User: The target is a DUF2007 domain-containing protein from Mucorineae, possibly just one domain of it.

Target sequence: MPSLNNTEPTTPAAPNDMTIAECYDRLETFLNKYPEIKQFKVEDDRHGMGLISTFQSSPVHAINVRLNQRVIRNFMLNNGFEAENEEILSRK

Starting minibinder: LHVVFDKSYLRRLARVIRKALRKGEDVEEKVLKAFPGVSVEVKRKKDGYLVVYVYEKGKSYASSDHVAVFVNEKDPDNLAIILNGEEVELDDQ

Structure prediction before any mutation:
């Protein structure tokens, strides 16, 4: 139903325009892309964003989503992670 | 001035940041010098990581194309580039 046929150039949209569902999709995709990574760091970032990273890996990987730390933590806790501290979550 | 964050730009940005960190230089100063037309912000984390935020001067970070470089200060070859919230892989080697 929201399918519009438009010819506008595709350029990256500012993250501010992400829906909640898109934020959760990006987060879930990221976590599933690195199943071998046990621990992730979740932090508040600038501009109402959260930063999720594989902080100990080489190479390091990271994304932003328009969800704050608390919301990201809660999602991960409900999806097979446990908290080591305020910022670090580990796969169960 | 119109800034385009294509892969060539991002590779140059990564090189400038890595070089500044390896030499113990001010990252904000070096990036501003090398890339006219951008605003730069640096946030230092407790765990030795930096986040370097880059966006067009005169624009807001949130409403424009924007870059965050997440980099290990002690191992600056180890970095991630985030363009508009998505990680970009730089395939230069």
């Amino acid at each position: 139903m929201p399918s519009l046929n438009n010819t506008e150039p595709t350029t990256p949209a500012a993250p501010n325009d992400m829906t909640i569902a898109e934020c959760y999709d990006r987060l879930e995709t990221f976590l599933n892309k690195y199943p071998e990574i046990k621990q992730f760091k979740v932090e508040d970032d600038r501009h109402g964003m959260g930063l999720i990273s594989t902080f100990q890996s080489s190479p390091v990987h990271a994304i932003n989503v328009r969800l704050n730390q608390r919301v990201i933590r809660n999602f991960m806790l409900n999806n097979g992670f446990e908290a080591e501290n305020e910022e670090i979550l580990s796969r169960k | 001035l119109h800034v385009v964050f294509d892969k060539s730009y991002l590779r140059r940005l990564a090189r400038v940041i890595r070089k500044a960190l390896r030499k113990g230089e001010d990252v904000e100063e070096k990036v501003l010098k090398a890339f006219p037309g951008v605003s730069v912000e640096v946030k230092r984390k407790k765990d030795g990581y930096l986040v370097v935020y880059v966006y067009e001067k005169g624009k807001s970070y949130a409403s424009s194309d924007h870059v965050a470089v997440f980099v290990n200060e002690k191992d600056p070859d180890n970095l991630a580039i985030i363009l508009n919230g998505e990680e970009v892989e730089l395939d230069d080697q």

Expert: All structures and binding outcomes here are computed, not measured.

User: What does the binder mutant Y49->V + F70->Y do? Y49 touches the target's F55 and V60, and F70 lies against its L51, S53, V60 and A62.

Expert: Predicted binding is about the same, so the starting design remains the running best. V49 loses steady contact, while Y70 keeps its packing and adds a hydrogen bond to target S53. The effects may cancel.

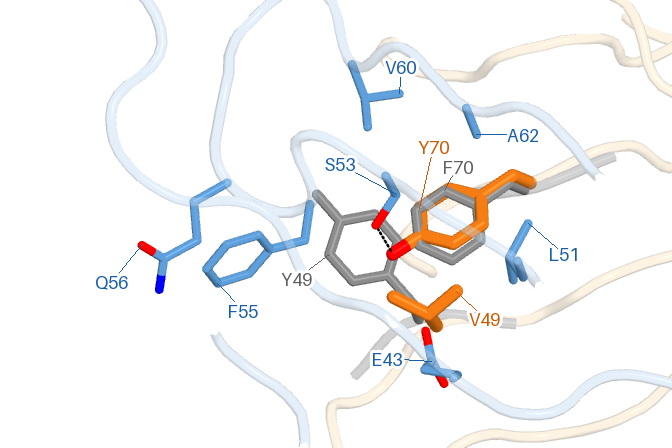
F70->Y + Y49->V near target L51, S53, F55 and V60, with old side chains gray, new ones orange and target residues blue. Dashes in these pictures mark polar contacts in a single prediction; only those that persist from model to model count as bonds in the text.

User: And N78->E? N78 hydrogen-bonds to the target backbone at S57 and V60.

Expert: Predicted binding is much weaker, with no reliable placement of the binder. Glutamate is longer and cannot donate hydrogen bonds, so it probably suits this backbone poorly.

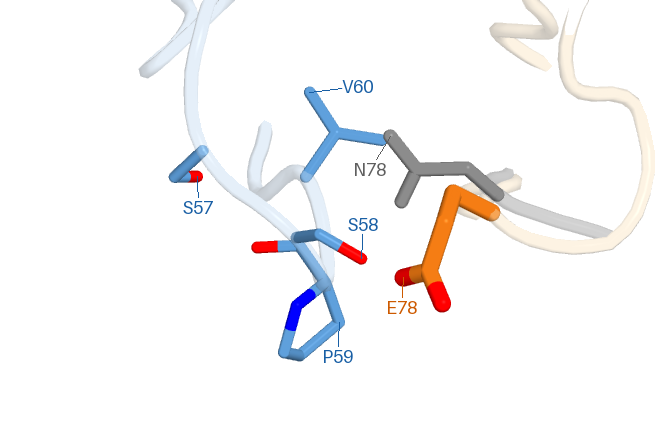
N78->E overlaid on the earlier pose, beside target S57 through V60.

User: What about E87->M? Binder E87 hydrogen-bonds to target H61.

Expert: This gives weaker predicted binding. Methionine rests against target Y34 and H61, but that apparently fails to replace the hydrogen bond.

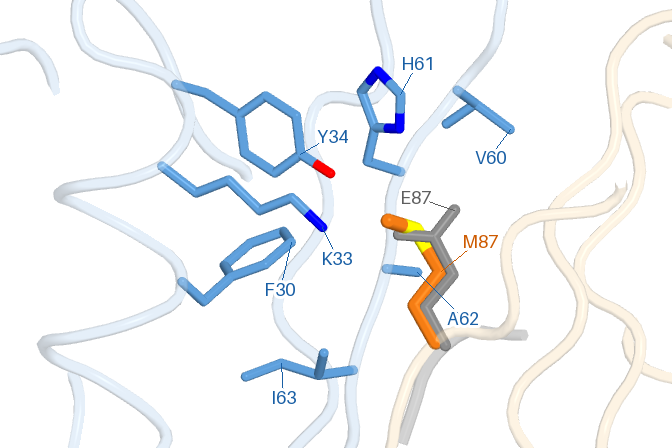
E87->M near target K33, Y34 and H61.

User: Y53->W + I82->F? Y53 hydrogen-bonds to target D45 and leans on R46, while I82 touches target A62 and I63.

Expert: Predicted binding becomes much weaker, and the pose is uncertain. Either larger side chain could crowd the interface.

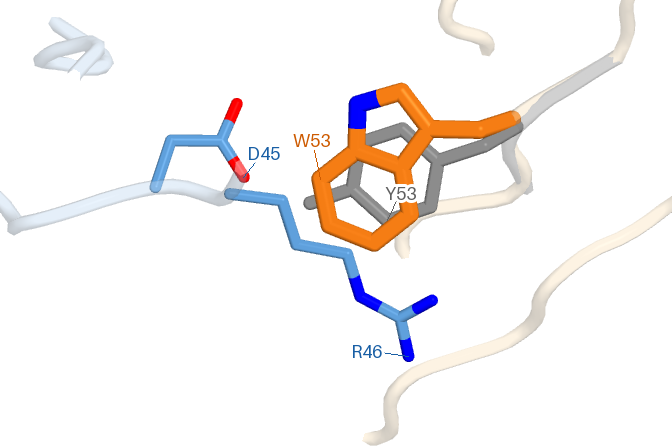
Y53->W overlaid on the earlier pose, beside target D45 and R46.

User: How does A62->P fare? This binder loop alanine only grazes target N16 and H47.

Expert: Predicted binding holds level, and the edit is dropped. Proline reaches target M49, but binder Y53 loses target D45, perhaps an even trade.

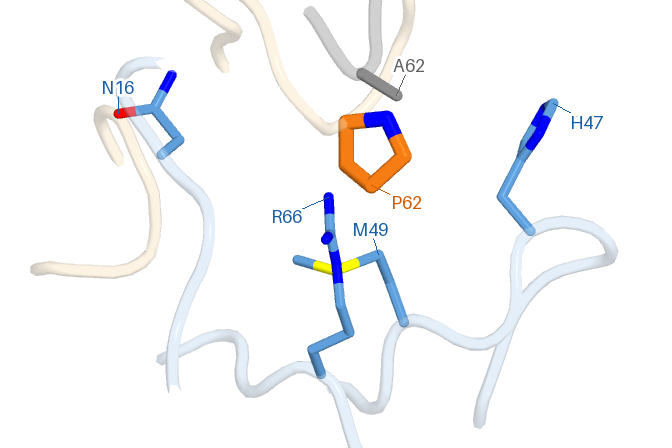
A62->P near target N16, H47 and M49.

User: D6->T + K46->S? Neither binder residue touches the target steadily.

Expert: Predicted binding is stronger, making this the running best. S46 hydrogen-bonds to target K41, while T6 makes no steady contact. Swapping lysine for a neutral residue near another lysine plausibly helps, though neither edit is isolated.

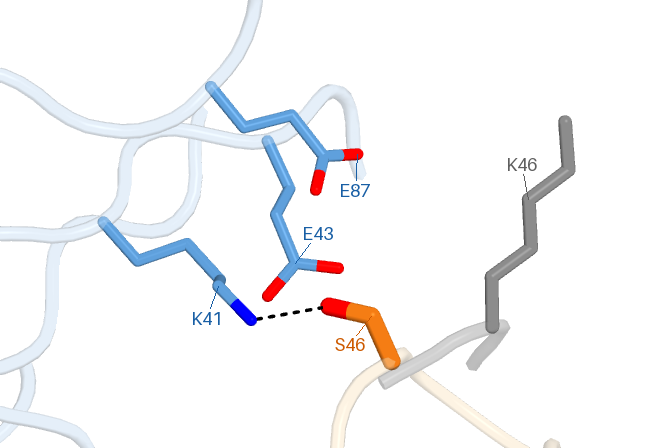
K46->S near target K41, E43 and E87.

User: What happens with V51->M? This strand valine just brushes the target's L51.

Expert: Predicted binding is much stronger, and M51 joins the running best. It packs against that leucine, as binder K45 now does, and binder S46 gains a hydrogen bond to target E43. The long, flexible side chain probably fills space valine cannot reach.

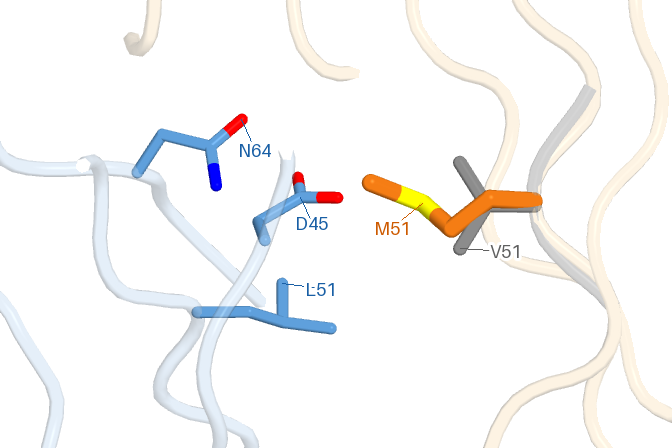
V51->M near target D45, L51 and N64.

User: And M51->L, changing the methionine that lies against target L51?

Expert: The prediction is much weaker binding. The new leucine misses target L51 and only skims D45, while binder K45 loses its hold on both. Reach and shape seem to matter beyond hydrophobicity.

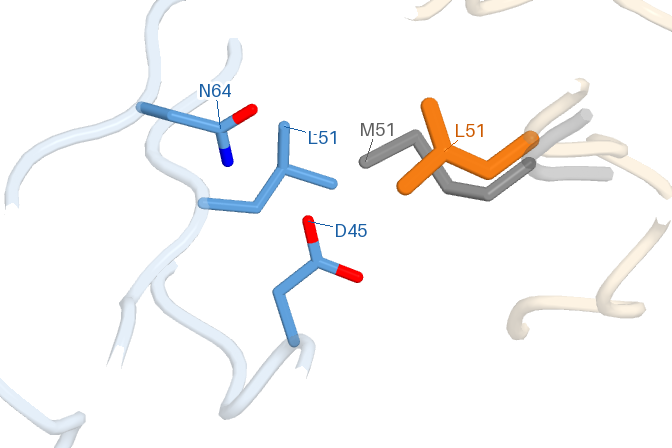
M51->L near target D45, L51 and N64.

User: What about M51->E, at that same contact with target L51?

Expert: Predicted binding is again much weaker. Glutamate reaches the leucine but brings negative charge close to target E43, which likely repels it.

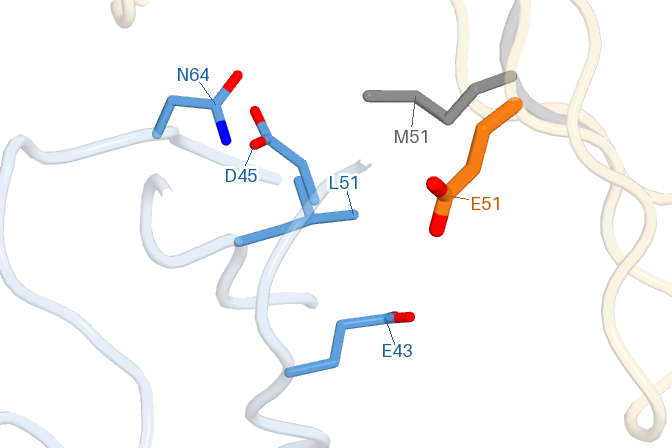
M51->E near target E43, D45 and L51.

User: S46->D + S63->G? S46 hydrogen-bonds to target K41 and E43, and S63 has no steady partner.

Expert: Predicted binding comes out weaker. D46 loses both bonds and sits near the target's negatively charged E87. That may explain it, although glycine could also loosen the binder's loop.

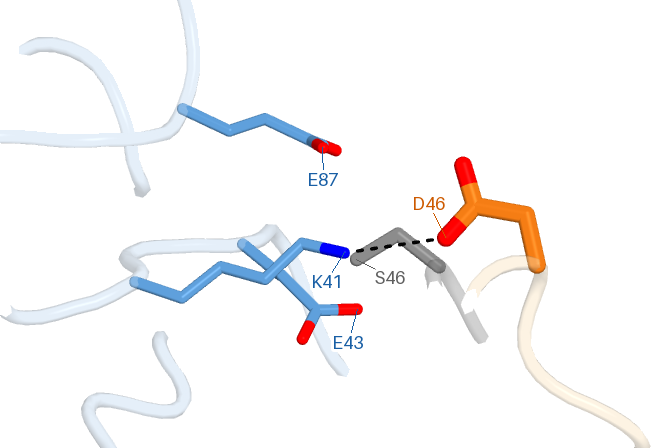
S46->D near target K41, E43 and E87.

User: T6->D + Y53->F? T6 has no steady contact, and Y53 meets target D45 and R46.

Expert: Much weaker binding is predicted. F53 still touches both but lacks the hydroxyl that bonds to D45. That is the likelier cause, though restoring D6 may contribute.

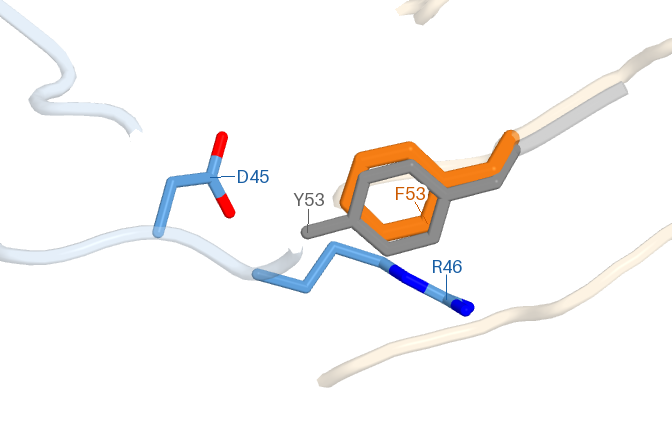
Y53->F beside target D45 and R46.

User: N78->W + I82->W? N78 bonds to the target backbone at S57 and V60, and I82 rests on target A62 and I63.

Expert: Predicted binding is much weaker, without a dependable pose. Two tryptophans probably overfill this strand's contact surface, though their separate effects are unknown.

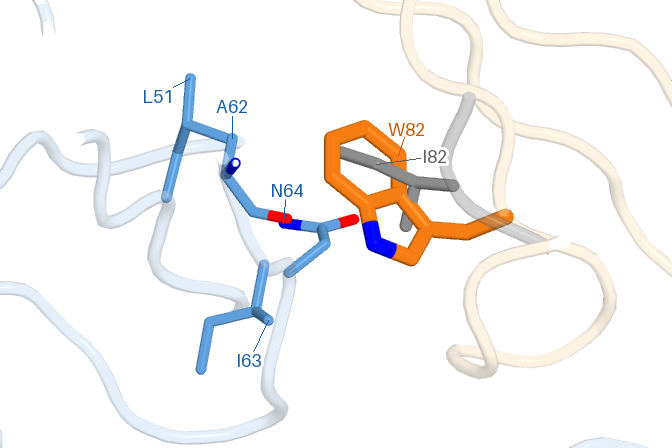
I82->W near target L51, A62, I63 and N64.

User: K7->L + A62->L + A68->N? Of these, only binder A62 has a steady contact, with target H47.

Expert: Predicted binding is stronger, and all three enter the running best. L62 touches target H47, N68 adds a hydrogen bond to target N64, and L7 has no steady partner. The new bond or leucine's larger surface may help, but the credit cannot be divided.

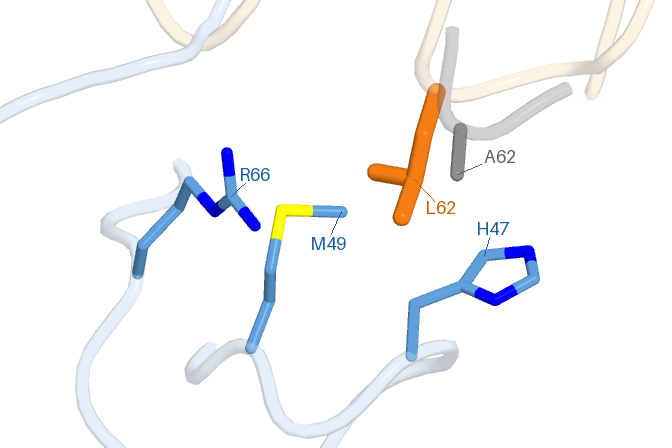
A62->L near target H47, M49 and R66.

User: What does E86->A do? Binder E86 forms a salt bridge with target R26.

Expert: Predicted binding barely changes, so the running best stands. Alanine scarcely reaches R26, but binder N84's backbone bonds to it and binder E87 pairs with target K33, possibly compensating.

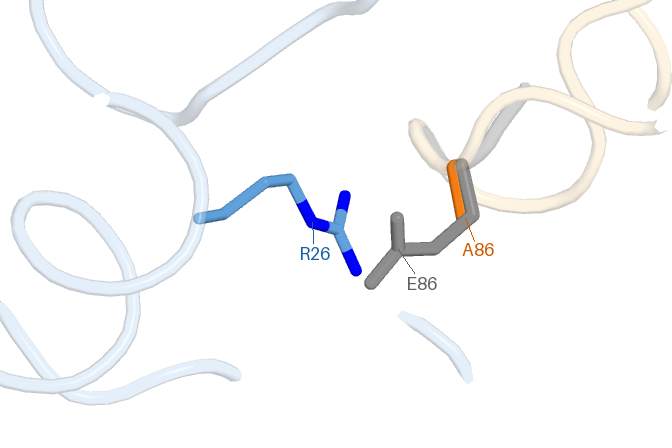
E86->A beside target R26.

User: And Y61->F? Y61 lies against target R46 and H47.

Expert: Predicted binding is much weaker. Phenylalanine keeps both contacts, so they do not explain the loss, though the missing hydroxyl apparently matters.

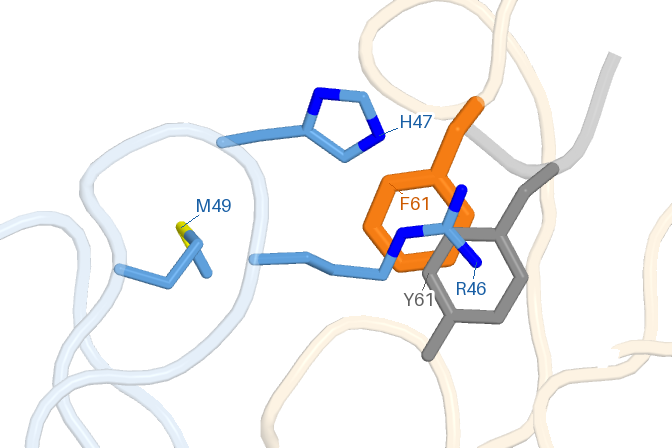
Y61->F near target R46, H47 and M49.

User: L62->V + E86->D + E87->L? These binder residues meet target H47, R26, and Y34 with H61, respectively.

Expert: Predicted binding is essentially unchanged, and the edits are not kept. V62 still touches H47 and adds a backbone hydrogen bond to target R66, D86 keeps the salt bridge, and L87 touches H61 without hydrogen bonds. Gains may offset losses.

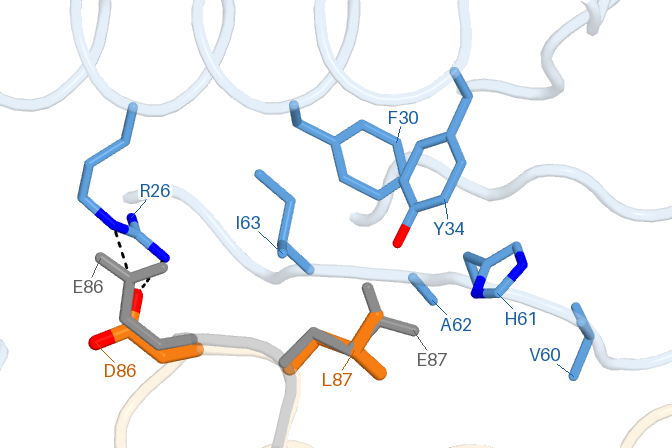
E87->L + E86->D near target R26, Y34 and H61.

User: S46->R + Y49->I + N84->D? S46 bonds to target K41 and E43, Y49 meets target F55 and V60, and N84 touches target P15.

Expert: This mutant has much weaker predicted binding. The new arginine trades serine's bonds for a salt bridge with target E87, I49 loses steady contact, and D84 stays against P15. The earlier valine mutant tolerates losing Y49's contacts, so position 46 or 84 is more suspect.

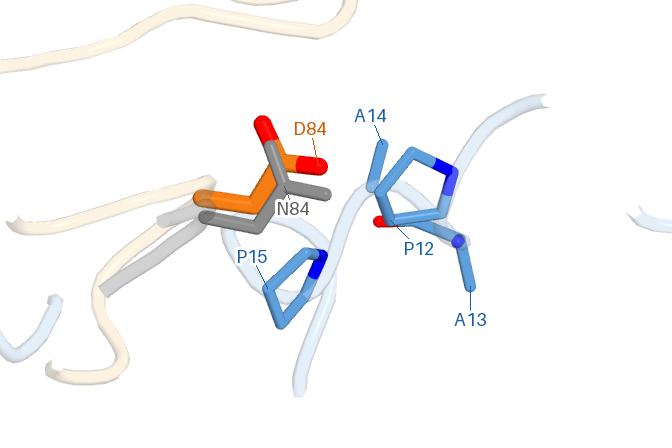
N84->D beside target P12 through P15.

User: Y61->M + H66->S + A80->T? Y61 touches target R46 and H47, H66 grazes target P15 and N16, and A80 sits on target V60 and H61.

Expert: Predicted binding is weaker. M61 keeps H47 but loses R46, S66 has no steady contact, and T80 also reaches target A62. Losing the tyrosine is a plausible cause, though it is not isolated here.

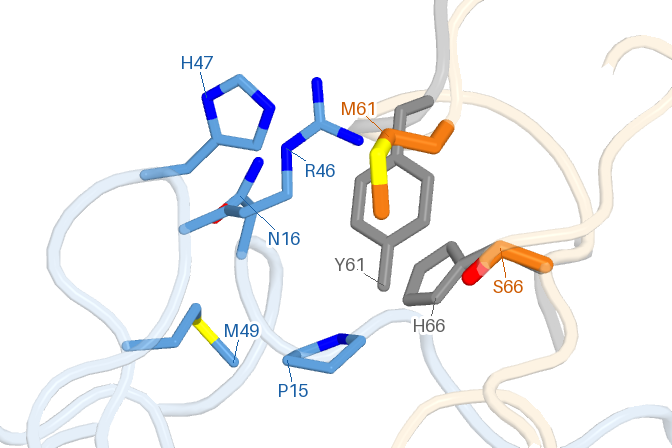
Y61->M + H66->S near target P15, N16, R46 and H47.

User: Which design is best overall, and what does this target want?

Expert: The best carries D6->T + K7->L + K46->S + V51->M + A62->L + A68->N. Its predicted binding is much stronger than the start's, with a confidently modelled interface.

Final sequence: LHVVFTLSYLRRLARVIRKALRKGEDVEEKVLKAFPGVSVEVKRKSDGYLMVYVYEKGKSYLSSDHVNVFVNEKDPDNLAIILNGEEVELDDQ

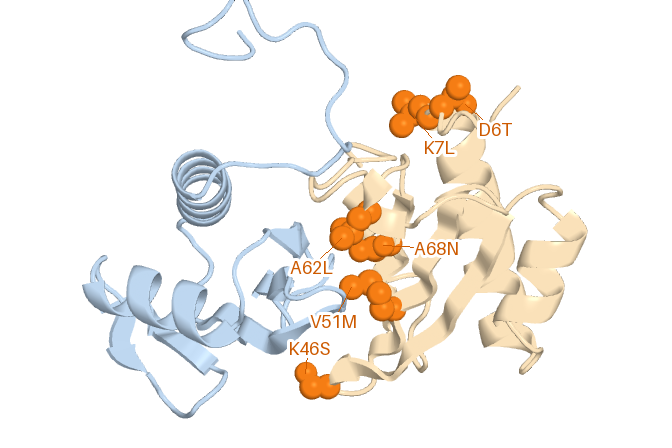
The final complex, with the target pale blue, the binder pale orange and side chains that differ from the start as orange spheres.

The predictions favor a long, flexible, uncharged side chain at binder position 51, with methionine reaching target L51. They favor tyrosine at 61, against target R46 and H47, and asparagine at 78, bonding to the target backbone. With less certainty, because these change in combination, they favor tyrosine at 53 for target D45, a small neutral serine at 46 for target K41 and E43, and asparagine at 68 for target N64.

Binder F70, A80 and I82 supply hydrophobic packing around target V60 through I63. Binder E87 is preferred over methionine beside target H61, while positions 49, 62 and 86 appear more tolerant.

The predictions argue against leucine or glutamate at 51, glutamate at 78 and phenylalanine at 61. More tentatively, they disfavor charge at 46, losing the hydroxyl at 53, and bulky aromatics at 78 or 82.